Edits to a minibinder against a DUF4160 domain-containing protein

The target was a bacterial DUF4160 domain-containing protein.

Target sequence: MPRISMFFGIVVYMYYDDHKPPHFHASYEGLEAMFDFEGNLIKGFMLIRAQKLIKEWCSLHKKELKENWESARESKPLNWVEPLR

Starting binder sequence: LRLIIERLRRFIERLDRAIYRFLLRLRRYYRESGSEDRFDSIADYAQQVMNRLQEAFDEFEDAMLRQQ

Structure prediction before any mutation:
């Protein structure tokens, strides 16, 4: 499961062989959830503060998330996305 | 007025962490018993509850600020 970013204790991953719609996974303090590229939580539970950080990060990197999703569908290497600072 | 808003914000934060800790314990329990689908349903519902609570708080805060 390739990691594509990490910031403030949040680890972001994207699976190569995952179902639509486009999404990524994030883990924070032992729980994980799925998010769309707008940073909206679509499955699971995550602390409010982590969700806010993820939403901010998505607003900065939506293009890179889309590119990684496309690469994953084609079994190409994924790119590291710059962490939230 | 500010004090009331701050107390409610802290309560929401405490509830958020309490649900988080409960879900961690529940996940371990269901993982060992092979009932991860049930955990997923509970986690999804817990998040829906937190979303509604946050929305209600935002509406309350907006209403209180309009009364200034």
């Amino acid at each position: 499961m390739p990691r594509i970013s990490m910031f403030f204790g949040i680890v972001v991953y994207m699976y190569y062989d995952d179902h639509k719609p486009p999404h990524f996974h994030a883990s924070y303090e032992g729980l994980e959830a799925m998010f769309d590229f707008e940073g909206n939580l679509i499955k699971g539970f995550m602390l409010i503060r982590a969700q806010k950080l993820i939403k901010e990060w998505c607003s900065l990197h939506k293009k890179e998330l889309k590119e990684n999703w496309e690469s994953a569908r084609e079994s190409k290497p994924l790119n590291w996305v710059e962490p939230l600072r | 007025l500010r004090l009331i808003i701050e107390r409610l914000r802290r309560f929401i934060e405490r509830l958020d962490r309490a649900i988080y800790r409960f879900l961690l314990r529940l996940r371990r329990y269901y993982r060992e018993s092979g009932s991860e689908d049930r955990f997923d349903s509970i986690a999804d519902y817990a998040q829906q509850v937190m979303n509604r609570l946050q929305e209600a708080f935002d509406e309350f805060e907006d209403a209180m600020l309009r009364q200034q």

All structures and binding outcomes described here were predicted by computation, and none was measured.

The first mutant, Asp16Gln in the binder's first helix, was predicted to weaken binding greatly. Asp16 had rested against target Leu47 and Ile48 and hydrogen-bonded to the Ile48 backbone. With glutamine, the binder could not be placed reliably on the target. A short, charged side chain may have suited this backbone site better than a longer, neutral one. The starting design was retained.

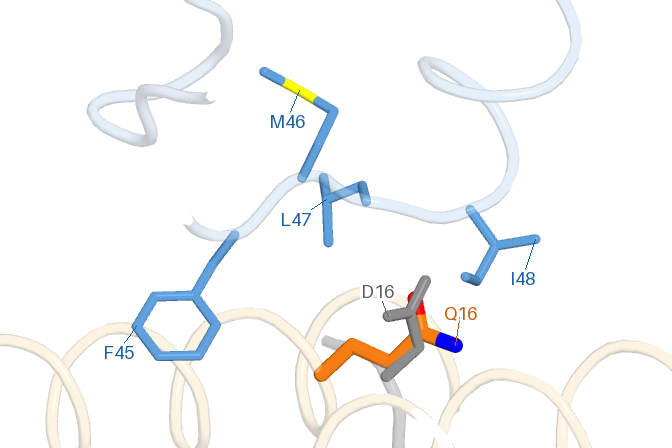
Binder edit Asp16Gln, with the old side chain in gray, the new one in orange and target Phe45, Met46, Leu47 and Ile48 in blue. These views use one predicted model apiece and draw its polar contacts as dashes; only those that persist from model to model count as bonds in the text.

Asp44Ser and Ala46Met, made together in the second helix, lowered predicted affinity. Serine preserved the hydrogen bond to the backbone of target Gly44 but gave up the salt bridge to target Lys43, while methionine lay against target Phe45 as alanine had. New contacts from binder Tyr20 and Gln54 did not compensate. Either the lost charge or the added bulk could have been responsible.

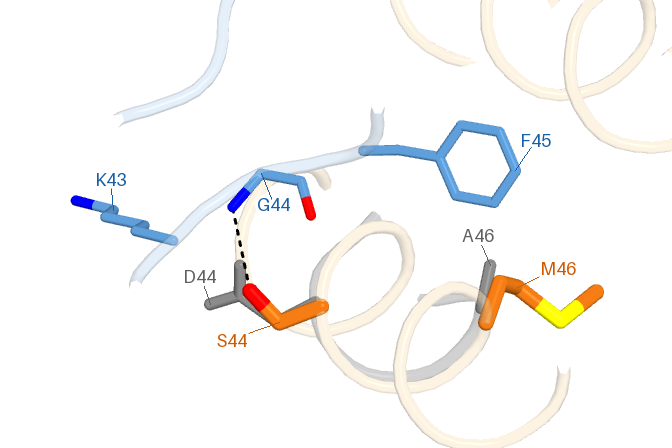
Asp44Ser and Ala46Met with target Lys43, Gly44 and Phe45.

With Arg27Lys, in the first helix, the modelled interface improved, and this mutant became the best design so far. Both positively charged side chains donated a hydrogen bond to the backbone of target Gly30, so the contacts did not explain the preference for lysine.

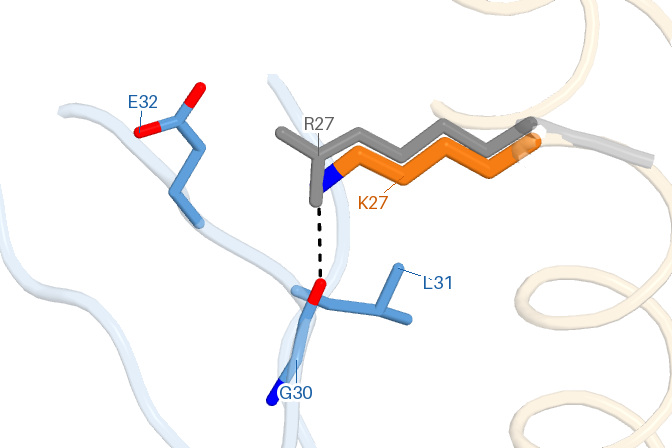
Arg27Lys beside target Gly30, Leu31 and Glu32.

Leu8Val left predicted affinity essentially unchanged from the best design so far and was not carried forward. Neither hydrophobic residue made lasting contact with the target from this early part of the first helix.

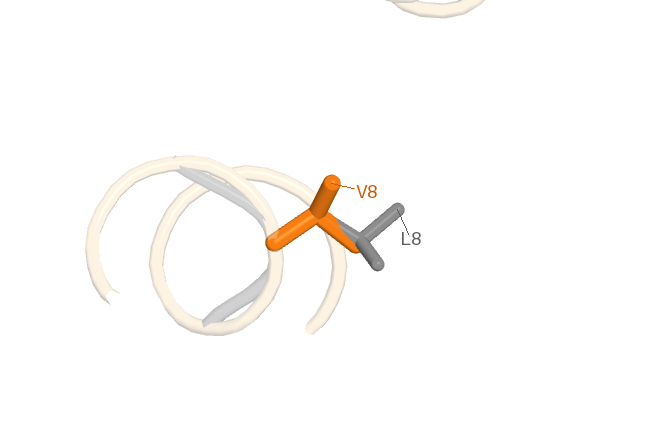
Leu8Val, with no target residue near enough to show.

Ala46Ile was computed to be strongly unfavorable. Isoleucine still met target Phe45, and contacts appeared between binder Phe39 and target Leu31 and between binder Gln54 and target Ile48. As methionine had also featured in a poorer mutant, the small alanine may have let the second helix sit more comfortably against the aromatic ring.

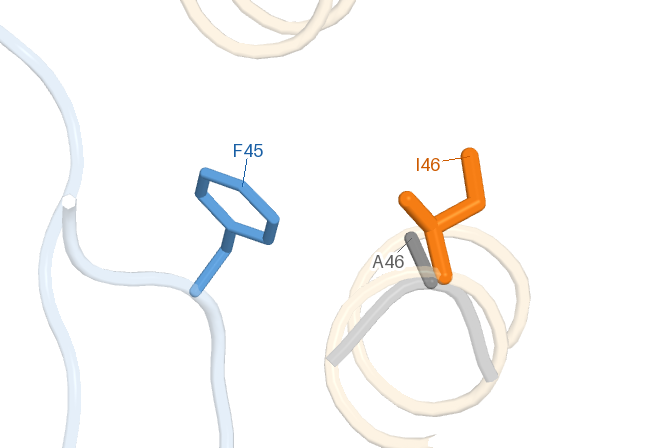
Ala46Ile next to target Phe45.

Lys27Thr was predicted to weaken binding. The hydrogen bond to the backbone of target Gly30 disappeared, leaving only a glancing contact with target Leu31, probably because threonine was too short to span the gap. Binder Arg17 gained a salt bridge to target Glu29, and binder Asp40 met target Lys43, without making up the loss.

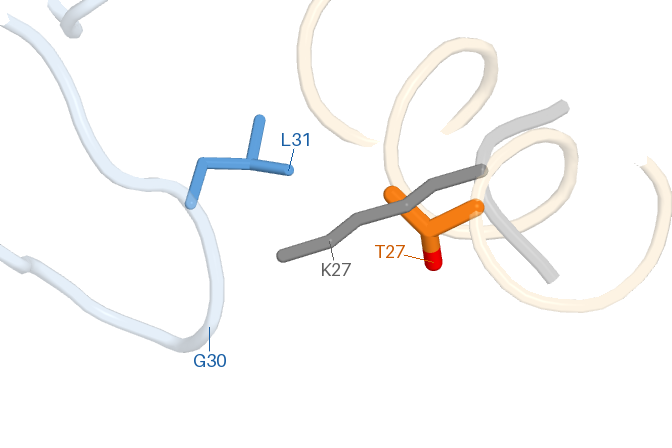
Lys27Thr with target Gly30 and Leu31.

The next mutant carried Asp44Leu, and its modelled interface deteriorated sharply. In the best design so far, Asp44 hydrogen-bonded to the backbone of target Gly44. The nonpolar leucine side chain could not do so and only grazed target Ile42 and Gly44. Although some contacts formed elsewhere, binder Leu23 separated from target Leu31 and binder Lys27 lost its bond to target Gly30, suggesting that a polar anchor here helped seat both helices.

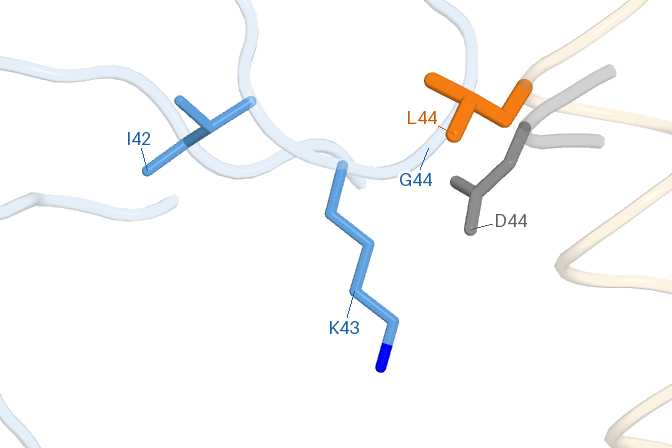
Asp44Leu alongside target Ile42, Lys43 and Gly44.

Leu1Asn, at the binder's amino terminus, was predicted to be helpful and joined Lys27 in the best design so far. Neither the hydrophobic leucine nor the polar asparagine engaged the target consistently, so the contacts offered no reason for the gain.

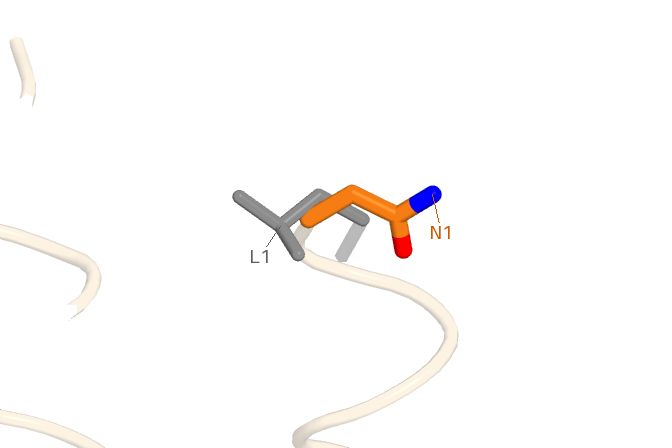
Leu1Asn, with no target residue within drawing range.

Arg17Gly and Ala43Gly, one in each helix, were together computed to be unfavorable. Before and after, binder position 17 only brushed target Leu47, and position 43 lightly touched target Gly44 and Phe45. Glycine makes a backbone more flexible and may have destabilized the helices, although neither edit was tested alone.

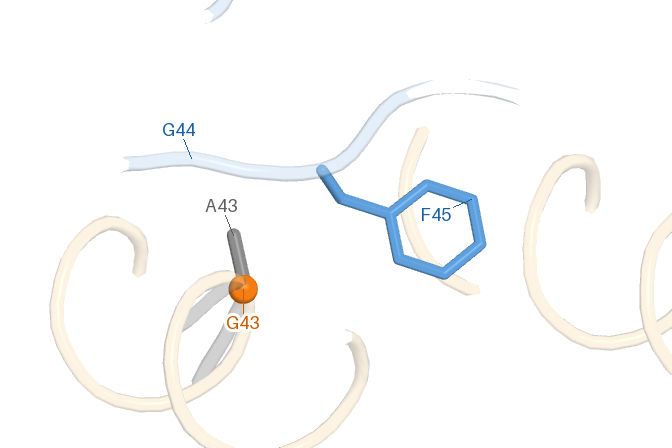
Ala43Gly near target Gly44 and Phe45.

Leu23Thr gave a much lower predicted affinity. From the first helix, leucine had reached both Leu31 and Phe45 of the target, whereas threonine reached only Leu31. The smaller, more polar side chain probably left this hydrophobic patch poorly covered, and a new contact between binder Gln54 and target Ile48 was no substitute.

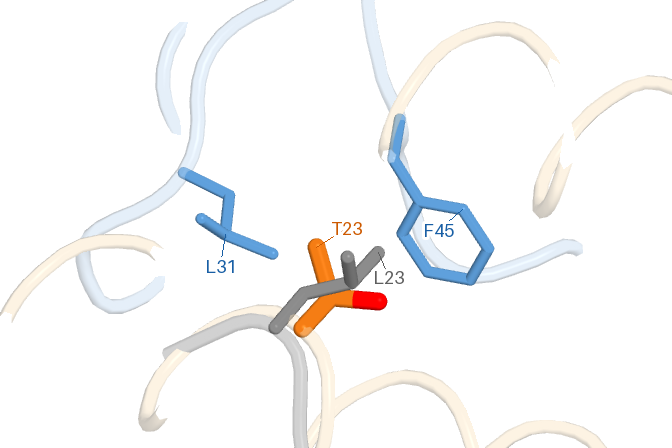
Leu23Thr with target Leu31 and Phe45.

When Leu23Ile was combined with Leu24Tyr, the modelled interface deteriorated. The target partners stayed the same: Leu31 and Phe45 for binder position 23, and Gly30 and Leu31 for position 24. The contacts therefore did not account for the result, though the different branching of isoleucine or the bulk of tyrosine may have fitted less well.

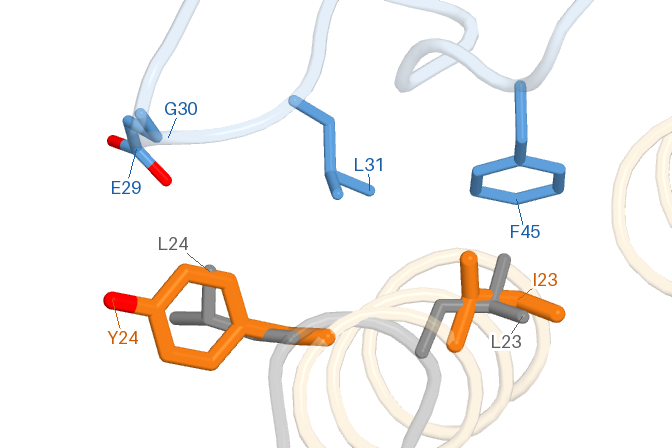
Leu23Ile and Leu24Tyr with target Glu29, Gly30, Leu31 and Phe45.

The pair Asp16Met and Gln47Ser was predicted to be very harmful, and no dependable bound arrangement emerged. Gln47, in the binder's second helix, had lain against target Leu41 and Phe45 while hydrogen-bonding to target Gln51 and the backbone of target Met46. Serine was probably too short to do the same, and the methionine side chain could not reproduce the bond from Asp16 to the backbone of target Ile48. The share of each edit was unknown.

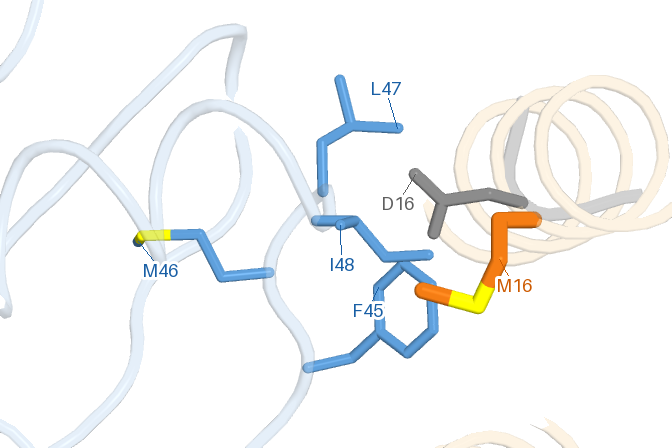
Asp16Met, laid onto the earlier design's pose, with target Phe45, Met46, Leu47 and Ile48.

For the mutant with Arg17His and Gln47Arg, predicted affinity was far lower. Histidine made fuller contact with target Leu47 than arginine had. Binder Arg47 stayed against target Leu41 and bonded to the backbone of target Gly44, but lacked the glutamine's contacts with target Phe45, Met46 and Gln51. Losing that network was a plausible cause, despite new contacts from binder Tyr20, Met50 and Asn51, but the edits were not separated.

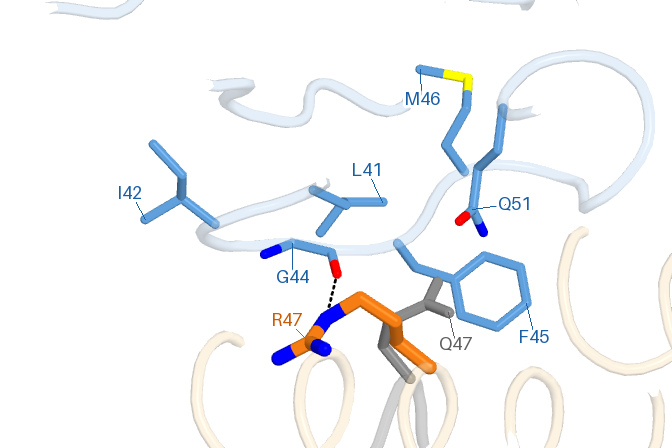
Gln47Arg among target Leu41, Ile42, Gly44, Phe45, Met46 and Gln51.

Tyr20His and Arg25Pro, both in the first helix, were together predicted to strengthen binding, and both entered the best design so far. The smaller histidine ring preserved tyrosine's hydrogen bond to the backbone of target Glu29 and its packing against target Glu29, Leu31 and Leu47. Binder position 25 had no persistent target contact in either form. The contacts left the gain unexplained, and neither edit could be credited alone. Proline usually strains a helix, so its presence here offered no general rule.

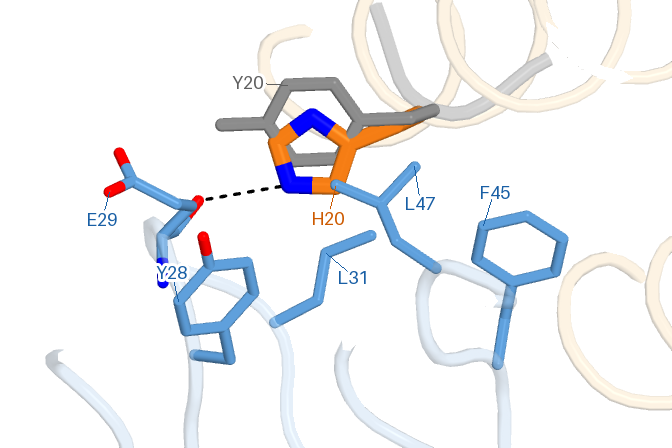
Tyr20His with target Tyr28, Glu29, Leu31, Phe45 and Leu47.

Gln47Asn with Gln54Trp, both in the second helix, was computed to be highly unfavorable. The binder shifted on the target, and asparagine, an amide shorter than glutamine, held no stable contact. Where Gln54 had skimmed target Ile48, tryptophan lay against target Met1 and Pro2 and bonded to the Met1 backbone. Binder Asp16 also lost its packing against target Ile48, and binder Asp44 its salt bridge to target Lys43. Either the shortened amide or the large ring might have driven the shift.

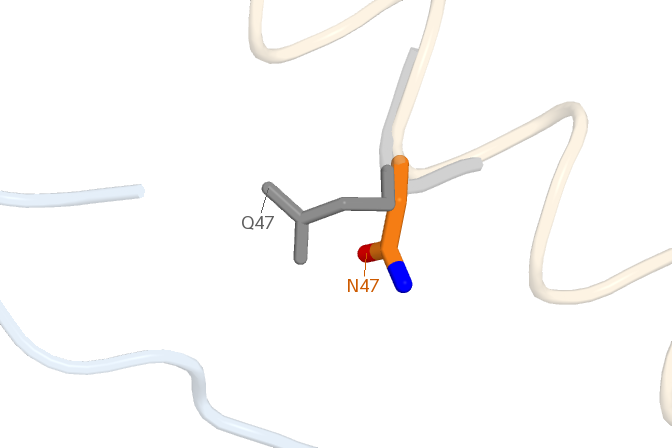
Gln47Asn, with the old binder laid onto the new pose and no target residue close enough to draw.

Ala43Leu was predicted to be harmful. In the best design so far, alanine sat against target Gly44. Leucine kept that contact and reached target Phe45, as did binder His20. The added contact thus brought no benefit, perhaps because the larger side chain crowded the approach of the second helix.

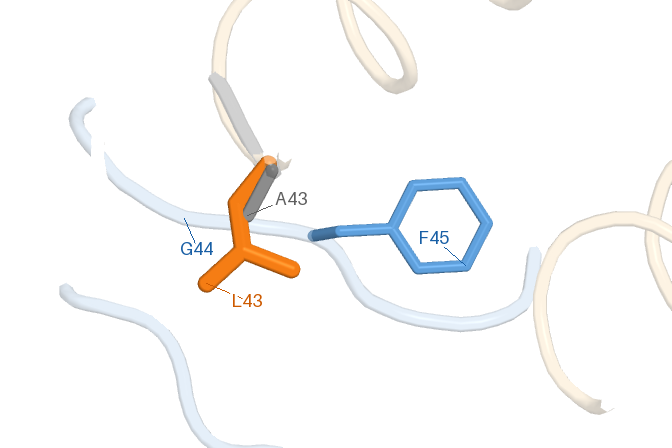
Ala43Leu beside target Gly44 and Phe45.

Arg21Asn, in the first helix, was predicted to be harmless but offered no clear gain and was not kept. Neither residue made sustained contact with the target, consistent with the neutral outcome.

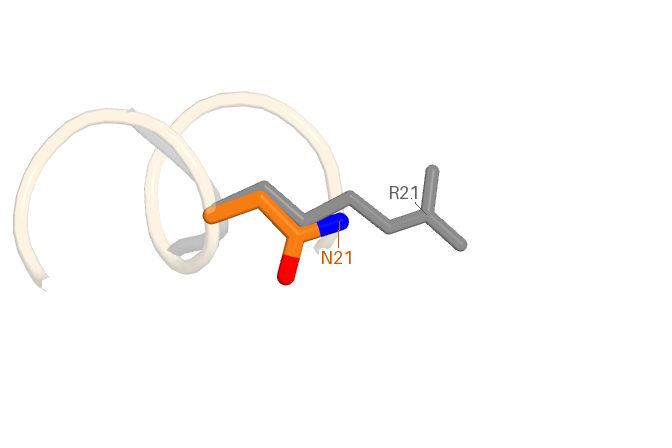
Arg21Asn, with no target residue close enough to appear.

The best design overall carried Leu1Asn, Tyr20His, Arg25Pro and Arg27Lys, and its predicted affinity was much higher than that of the starting design. Its interface was modelled with confidence and included a salt bridge between binder Lys27 and target Glu32.

Final binder sequence: NRLIIERLRRFIERLDRAIHRFLLPLKRYYRESGSEDRFDSIADYAQQVMNRLQEAFDEFEDAMLRQQ

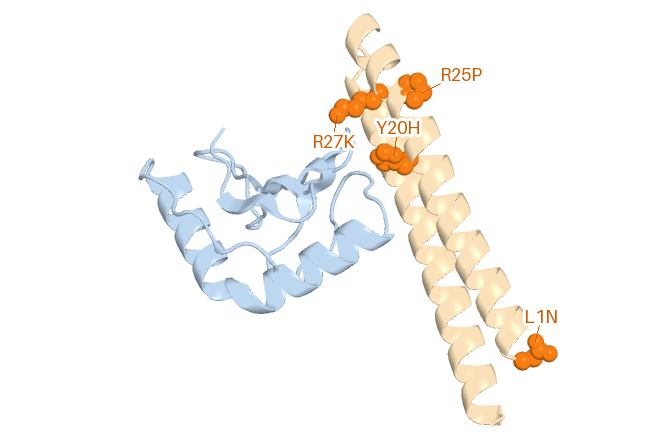
The whole final complex, with the target in pale blue, the binder in pale orange and side chains that differ from the start as orange spheres.

Taken together, the predictions favored a binder that covered target Leu31, Phe45 and Leu47 with closely fitting side chains. Leucine was preferred at binder position 23, where it spanned target Leu31 and Phe45. It was supported by binder Ile19 and Leu24, although the former was never edited and the latter never alone. At position 20, a ring able to hydrogen-bond served, with histidine favored in the company of Pro25. Binder positions 43 and 46, facing target Gly44 and Phe45, did best with alanine.

Around this patch, the predictions favored polar side chains of suitable length to bond to the target's backbone: binder Asp16 to target Ile48, Lys27 to target Gly30, Asp44 to target Gly44 and Gln47 to target Met46. Binder Lys27 and Asp44 also complemented the charges of target Glu32 and Lys43. The predictions argued against replacing Asp16 or Asp44, putting threonine at position 23 or 27, and adding bulk at position 43 or 46, even when new contacts appeared. On the evidence of paired edits only, they also disfavored replacing Gln47 and introducing glycine into the helices.